# Shaping a minibinder for a CHY-type domain

The target is a CHY-type domain-containing protein from Bacilli.

Target sequence: MKISEFDIQGAIDQATRCQHYHTGKDIIAIRFYCCNRYFPCHLCHEAYGCGKGEVWPREKFNEKAILCGSCKEELTINQYINSDNTCPNCQASFNSGCSLHYHLYFEHFHPSCPFGDDG

Starting binder: SNMSKRELMNGLRYYVAEFQRALRRLGGRDPEKTRVARDLILDSQYVLANPHKFSREEMNVLYQIARKFLKVIQ

Here is the predicted structure of the unmutated complex.
Amino acid sequence: MKISEFDIQGAIDQATRCQHYHTGKDIIAIRFYCCNRYFPCHLCHEAYGCGKGEVWPREKFNEKAILCGSCKEELTINQYINSDNTCPNCQASFNSGCSLHYHLYFEHFHPSCPFGDDG
Amino acid sequence: SNMSKRELMNGLRYYVAEFQRALRRLGGRDPEKTRVARDLILDSQYVLANPHKFSREEMNVLYQIARKFLKVIQ
């Protein structure tokens, strides 16, 4: 579906809702680091995306990677993280449950263990 | 907000304690919340042990993620 200037695969309406998440507050799309494309959620990215799972490195958190489905403005990762589940441009409310999925989009702070012995 | 590193680190200590309490309440139920809480504890403990490796801005990112997640898990 074309929303603003983006082709957002998996979206079912102009507010970027999808079959997986479609409450009134499910109004963001995420630009995935691995493929540079917007999807409504990680499940849409799994279904229609590039098949990779690369996350945004912390040094790139000033890149625009969140689309507000209400006002169609792009937000930086820092703007989104620092919001209180509210669009800083239009004040629309975002679903608080999105915090369950931050690790699918954004880099961890602890280092990965190359030997995988964390049990 | 313009919290100092010290204030952010105190906040991270508070959230670690709250997530540990929440994990005890969950008792292994809700694997998605359990995984996120454990990941945030690990991130917070690493930052607290290595404060020289992270800028105030990076600590604030983790602080804000923890703050939002506490509302989800409590």

Every structure and every change in binding described here comes from prediction, not experiment.

## The contact faces of helices 2 and 3

Q: What does Arg35→His/Ile65→Val, spanning binder helices 2 and 3, do to the starting design?

A: The variant ranks far lower and cannot be placed reliably on the target. Arg35 only grazes the target's His103, whereas Ile65 rests against its Ile81 and Tyr102. Shortening that hydrophobic side chain may be the greater loss, but neither substitution is tested alone.

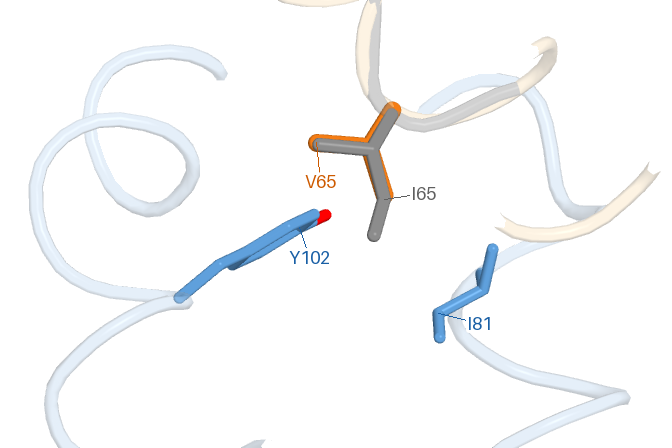
Ile65→Val is overlaid on the earlier pose, with the old side chain gray, the new one orange, and target Ile81 and Tyr102 blue. Dashes in these pictures mark polar contacts in a single prediction; the description keeps to bonds found in a majority of the models.

Q: How does Ile65→Met fare?

A: Predicted affinity is about the same, so the starting design remains the incumbent, the best so far. Methionine keeps the contacts with target Ile81 and Tyr102 and also reaches Phe106, without evident benefit.

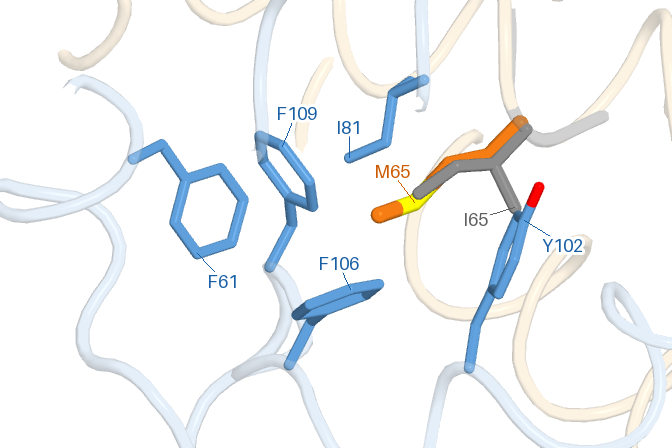
Ile65→Met is shown with target Ile81, Tyr102 and Phe106.

Q: What about Val36→Leu, in helix 2?

A: It is predicted to bind more weakly and is dropped. Both side chains meet target Leu100, but the binder's Glu32 stops leaning on that residue. The larger leucine may crowd its neighbour one turn away.

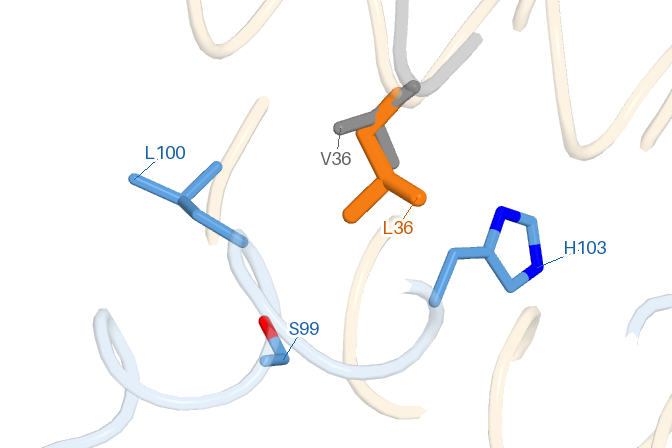
Val36→Leu appears beside target Ser99, Leu100 and His103.

Q: Farther along helix 2, what follows from Tyr46→Ile?

A: The variant ranks lower, so tyrosine stays. Its ring spans target His110 and Pro111, while isoleucine reaches only His110, suggesting that a broad side chain fits better. Target Phe109 also loses contact with the binder's Val61 and meets the binder's Glu58 instead.

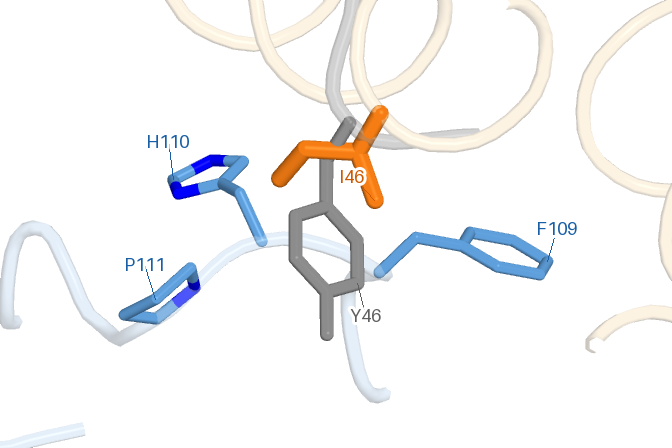
Tyr46→Ile is drawn with target Phe109, His110 and Pro111.

Q: Does removing a charge from helix 3 with Arg67→Asn matter?

A: The ranking hardly moves, and the incumbent stays. A salt bridge to target Asp84 disappears, while binder Lys68 gains packing against target Tyr102. The bridge may be worth little, or the new contact may offset its loss.

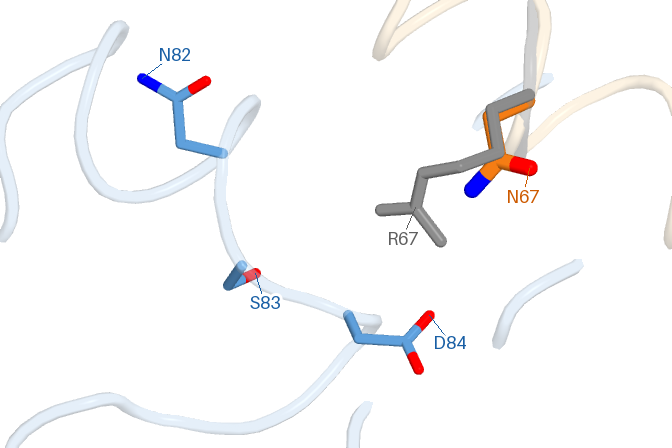
Arg67→Asn is shown near target Asn82, Ser83 and Asp84.

Q: What happens with Asp43→Glu, which lengthens an acidic side chain in helix 2?

A: The calculation strongly disfavors it and finds no dependable binding arrangement. Asp43 nestles against target His108, Phe109 and His110, hydrogen bonding to the backbone of Phe109 and His110. Such bonds demand precise geometry, which an extra methylene probably spoils despite the unchanged charge.

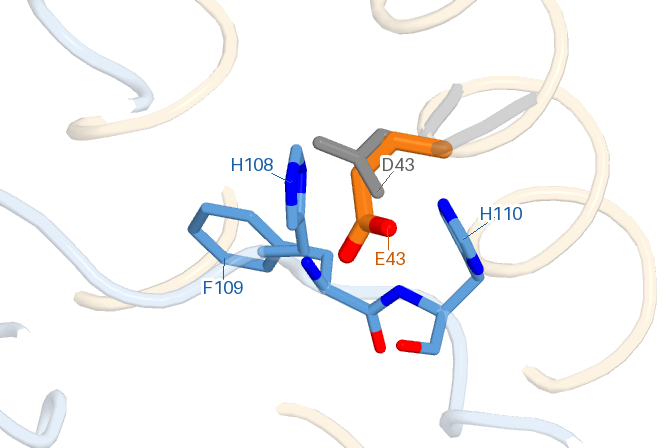
Asp43→Glu is overlaid on the earlier pose beside target His108, Phe109 and His110.

Q: How does Lys68→Glu/Phe69→Leu, in helix 3, compare?

A: Predicted affinity is far lower, and the binder's placement becomes uncertain. Lys68 hydrogen bonds to target Tyr102 and to the backbone of Tyr80, Ile81 and Ser83, while Phe69 merely brushes target Ser99 and Leu100. Glutamate cannot donate hydrogen bonds to backbone carbonyls, a plausible cause, although leucine may contribute.

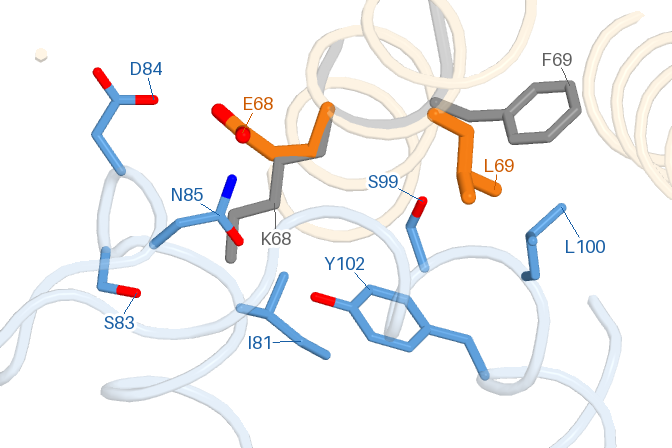
Lys68→Glu/Phe69→Leu is overlaid on the earlier pose near target Ile81, Ser83, Leu100 and Tyr102.

## Helix 3 and its neighbours

Q: What comes of replacing polar side chains with Asn60→Leu/Lys71→Ala?

A: This variant ranks higher and becomes the incumbent. Asn60's hydrogen bond to target Asn82 gives way to a glancing leucine contact, and Lys71's salt bridge to target Asp84 vanishes. These losses do not explain the gain, and neither substitution can be credited separately.

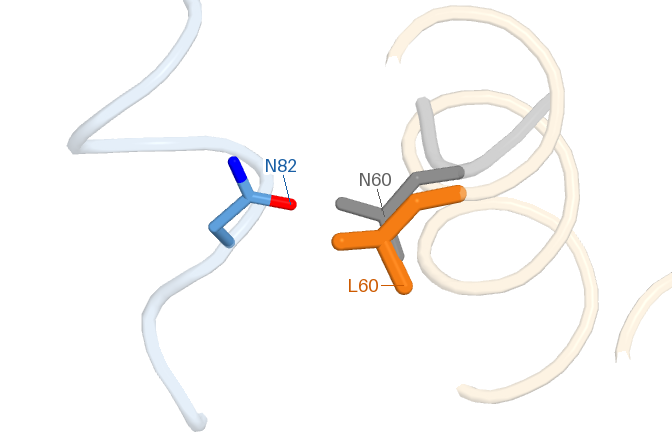
Asn60→Leu is shown beside target Asn82.

Q: On that background, what does Phe69→Ser do?

A: It is predicted to bind much more tightly and is carried forward. In the incumbent, Phe69 lies against target Leu100, whereas serine just skims target Ser99. Binder Val72 gains contacts with target Ser96 and Gly97, and binder Ile73 with Leu100. Removing the bulky ring apparently lets the end of the helix settle onto the target.

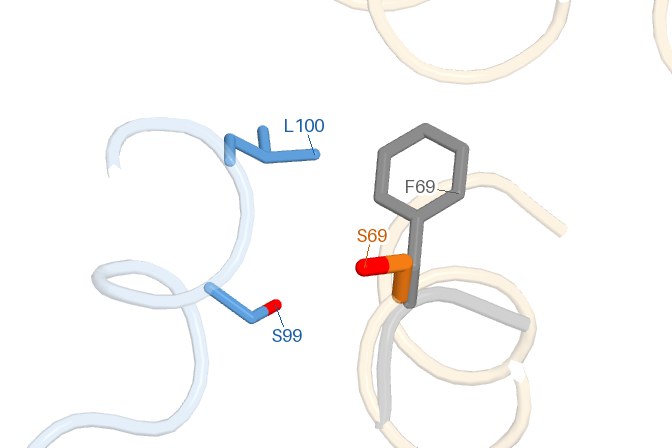
Phe69→Ser appears with target Ser99 and Leu100.

Q: How is an aromatic ring received in Ile65→Tyr?

A: The variant ranks far lower and is set aside. Tyrosine retains target Tyr102 but trades Ile81 for Ser99, and the binder shifts. Its Glu32 loses contact with target Leu100, and its Lys68 loses the bond to the backbone of target Ser83. The ring seems too bulky for a site that accepts isoleucine or flexible methionine.

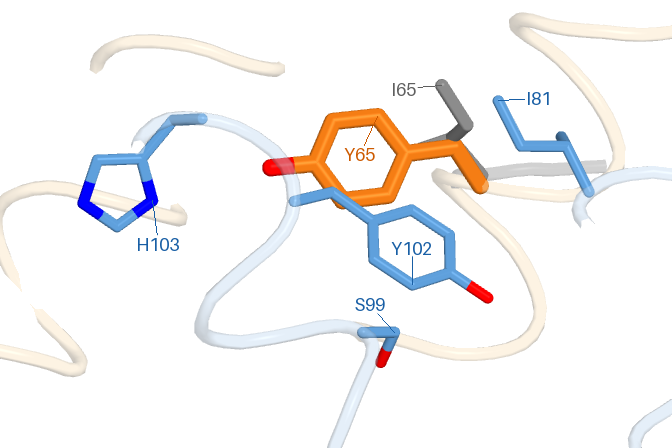
Ile65→Tyr is drawn among target Ile81, Ser99, Tyr102 and His103.

Q: What is the effect of Tyr46→Trp/Val61→Arg, across helices 2 and 3?

A: A much weaker binder is expected, with no trustworthy model of the complex. Binder Val61 ordinarily sits among target Phe61, Ile81 and Phe109, a hydrophobic patch likely to resist a long, charged arginine. Tryptophan could also disturb the fit at target His110 and Pro111, so the cause remains unresolved.

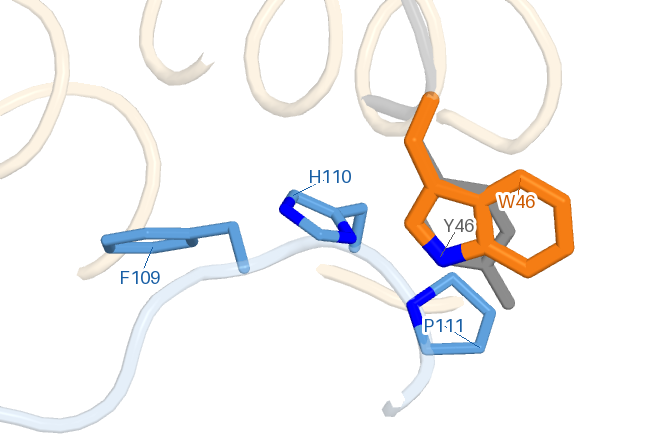
Tyr46→Trp is overlaid on the earlier pose with target Phe109, His110 and Pro111.

## Helix 2, helix 1 and the loop

Q: Where does Lys33→Ile/Val36→Lys, in helix 2, rank?

A: It ranks far lower than the incumbent. Position 33 gives up a faint contact with target Leu100. Lys36 still meets that leucine, but binder Glu32 loses both its packing there and its hydrogen bond to target His101. As with Leu36, a longer side chain may displace Glu32, though the paired substitution prevents a firm assignment.

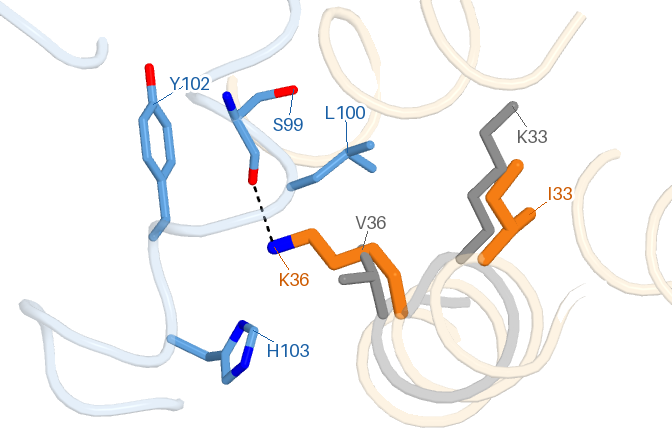
Lys33→Ile/Val36→Lys is shown with target Ser99, Leu100, Tyr102 and His103.

Q: Does Lys5→Arg, in helix 1, make a difference?

A: Predicted affinity is essentially unchanged, and lysine stays. Both side chains are positive, and neither makes lasting contact with the target.

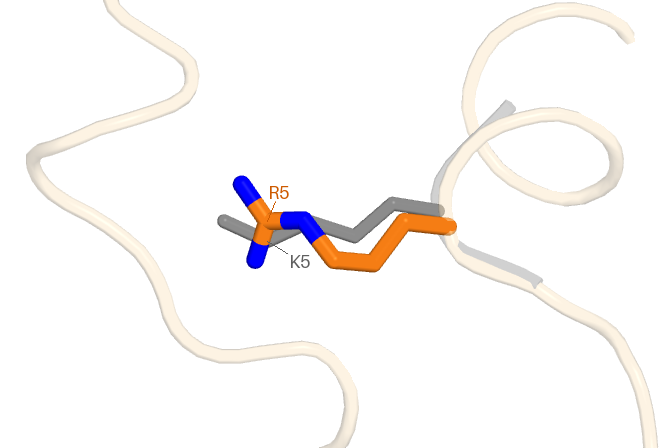
Lys5→Arg is shown with no target residue near enough to draw.

Q: What about Phe54→Glu, in the loop between helices 2 and 3?

A: It ranks about level and is not adopted. Glutamate preserves the contact with target Phe109 and adds a salt bridge to target Arg58. The new charge pair may simply compensate for losing the aromatic surface.

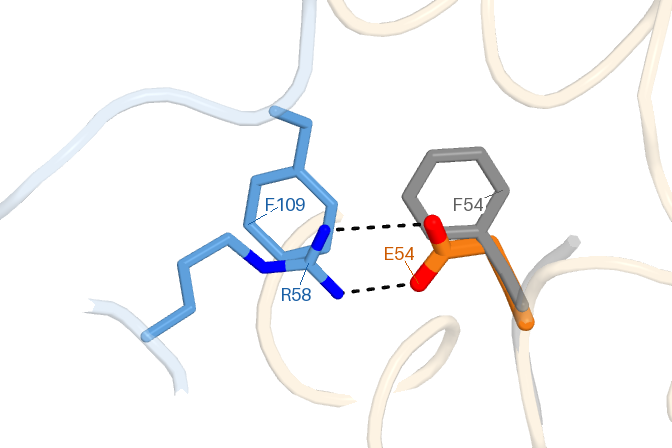
Phe54→Glu appears beside target Arg58 and Phe109.

## Around the target's Ile81 and Leu100

Q: How does the calculation treat Arg67→Trp/Lys68→Gln, in helix 3?

A: The pair is strongly disfavored, leaving no convincing docked structure. It removes both the arginine that pairs with target Asp84 and the lysine that bonds to the backbone of target Tyr80, Ile81 and Ser83. Since Arg67→Asn is tolerated, suspicion falls on losing Lys68, although tryptophan's bulk could also matter.

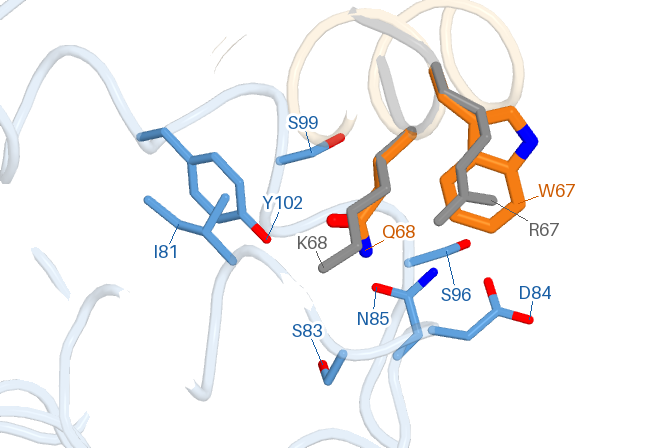
Arg67→Trp/Lys68→Gln is overlaid on the earlier pose near target Ile81, Ser83, Asp84 and Tyr102.

Q: What does an extra carbon do in the binder's Val61→Ile?

A: Predicted binding stays much the same, so valine is retained. Isoleucine occupies the same patch of target Phe61, Ile81 and Phe109 and extends to Asn78. There appears to be spare room, but little reward for filling it.

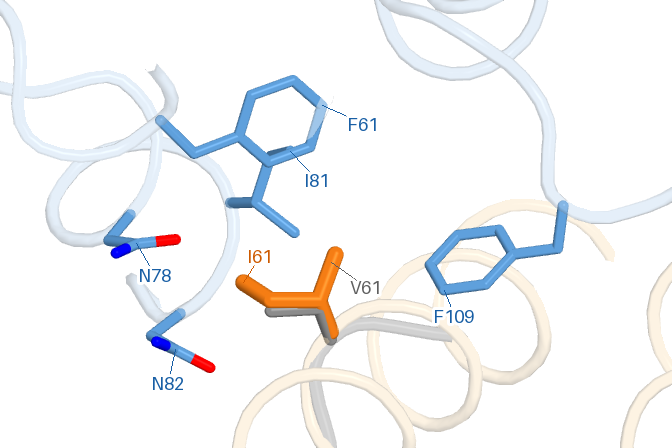
Val61→Ile is drawn among target Phe61, Asn78, Ile81 and Phe109.

Q: And Glu32→Leu, in helix 2?

A: The calculation shows no clear preference, and the incumbent stands. Leucine keeps the contact with target Leu100 and lies against His101 instead of hydrogen bonding to it. Nonpolar packing can apparently stand in for that bond.

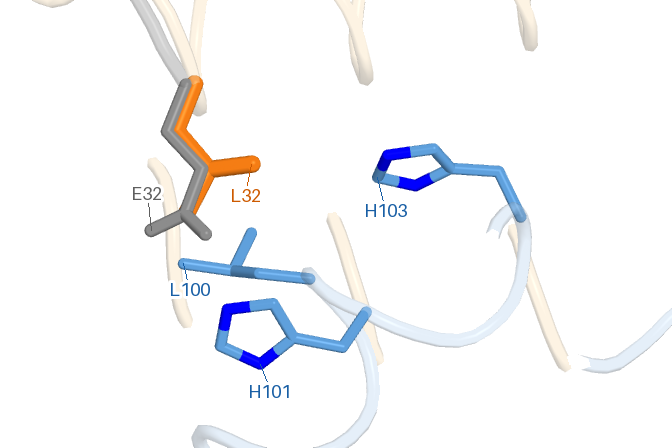
Glu32→Leu is shown with target Leu100, His101 and His103.

Q: What results from shortening an amide side chain in helix 3 with Gln64→Asn?

A: Predicted affinity is higher, and the substitution is kept. The incumbent's Gln64 rests against target Asn82, whereas asparagine also hydrogen bonds to it and contacts target Ile81. Binder Leu60 now packs against Asn82 as well. The shorter side chain probably positions its amide better.

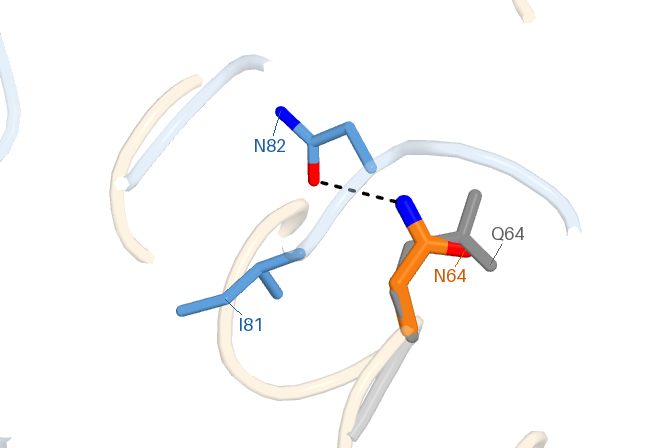
Gln64→Asn appears beside target Ile81 and Asn82.

## The whole interface

The best design overall carries Asn60→Leu/Gln64→Asn/Phe69→Ser/Lys71→Ala. It ranks far higher than the start, and its interface is modelled with confidence.

Final binder: SNMSKRELMNGLRYYVAEFQRALRRLGGRDPEKTRVARDLILDSQYVLANPHKFSREEMLVLYNIARKSLAVIQ

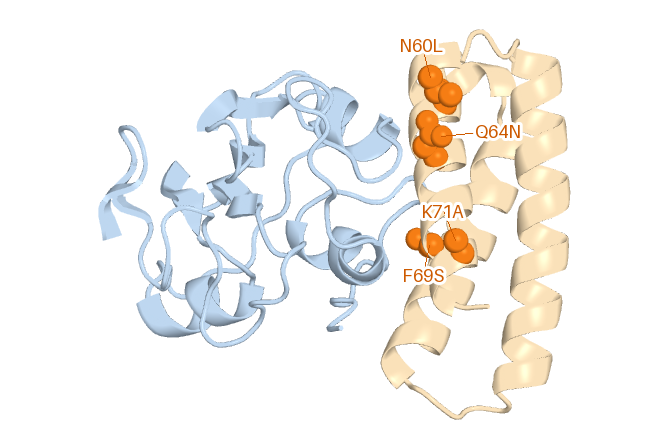
The final complex shows the target in pale blue and the binder in pale orange, with side chains that differ from the start as orange spheres.

The predictions favor a binder whose polar side chains grip the target's backbone: a short Asp43 at target Phe109 and His110, and a positive Lys68 at target Tyr80, Ile81 and Ser83. Between these anchors they favor moderately sized hydrophobic residues, valine or isoleucine at binder position 61 and isoleucine or methionine at 65.

Around that core, the preferred binder residues are Tyr46 across target His110 and Pro111, a compact Val36 against target Leu100, and Asn64 bonded to target Asn82. A small Ser69 seems to let the binder's Val72 and Ile73 engage. Leu60 and Ala71 are supported only as a pair, while positions 5, 32, 54 and 67 each tolerate the single substitution tried.

The calculations argue against lengthening the binder's Asp43, enlarging Val36, trading Tyr46 for isoleucine or placing tyrosine at 65. Paired substitutions also caution, less directly, against replacing Lys68 or putting a charge at 61. On this surface, close fit appears to matter more to predicted affinity than added bulk or extra salt bridges.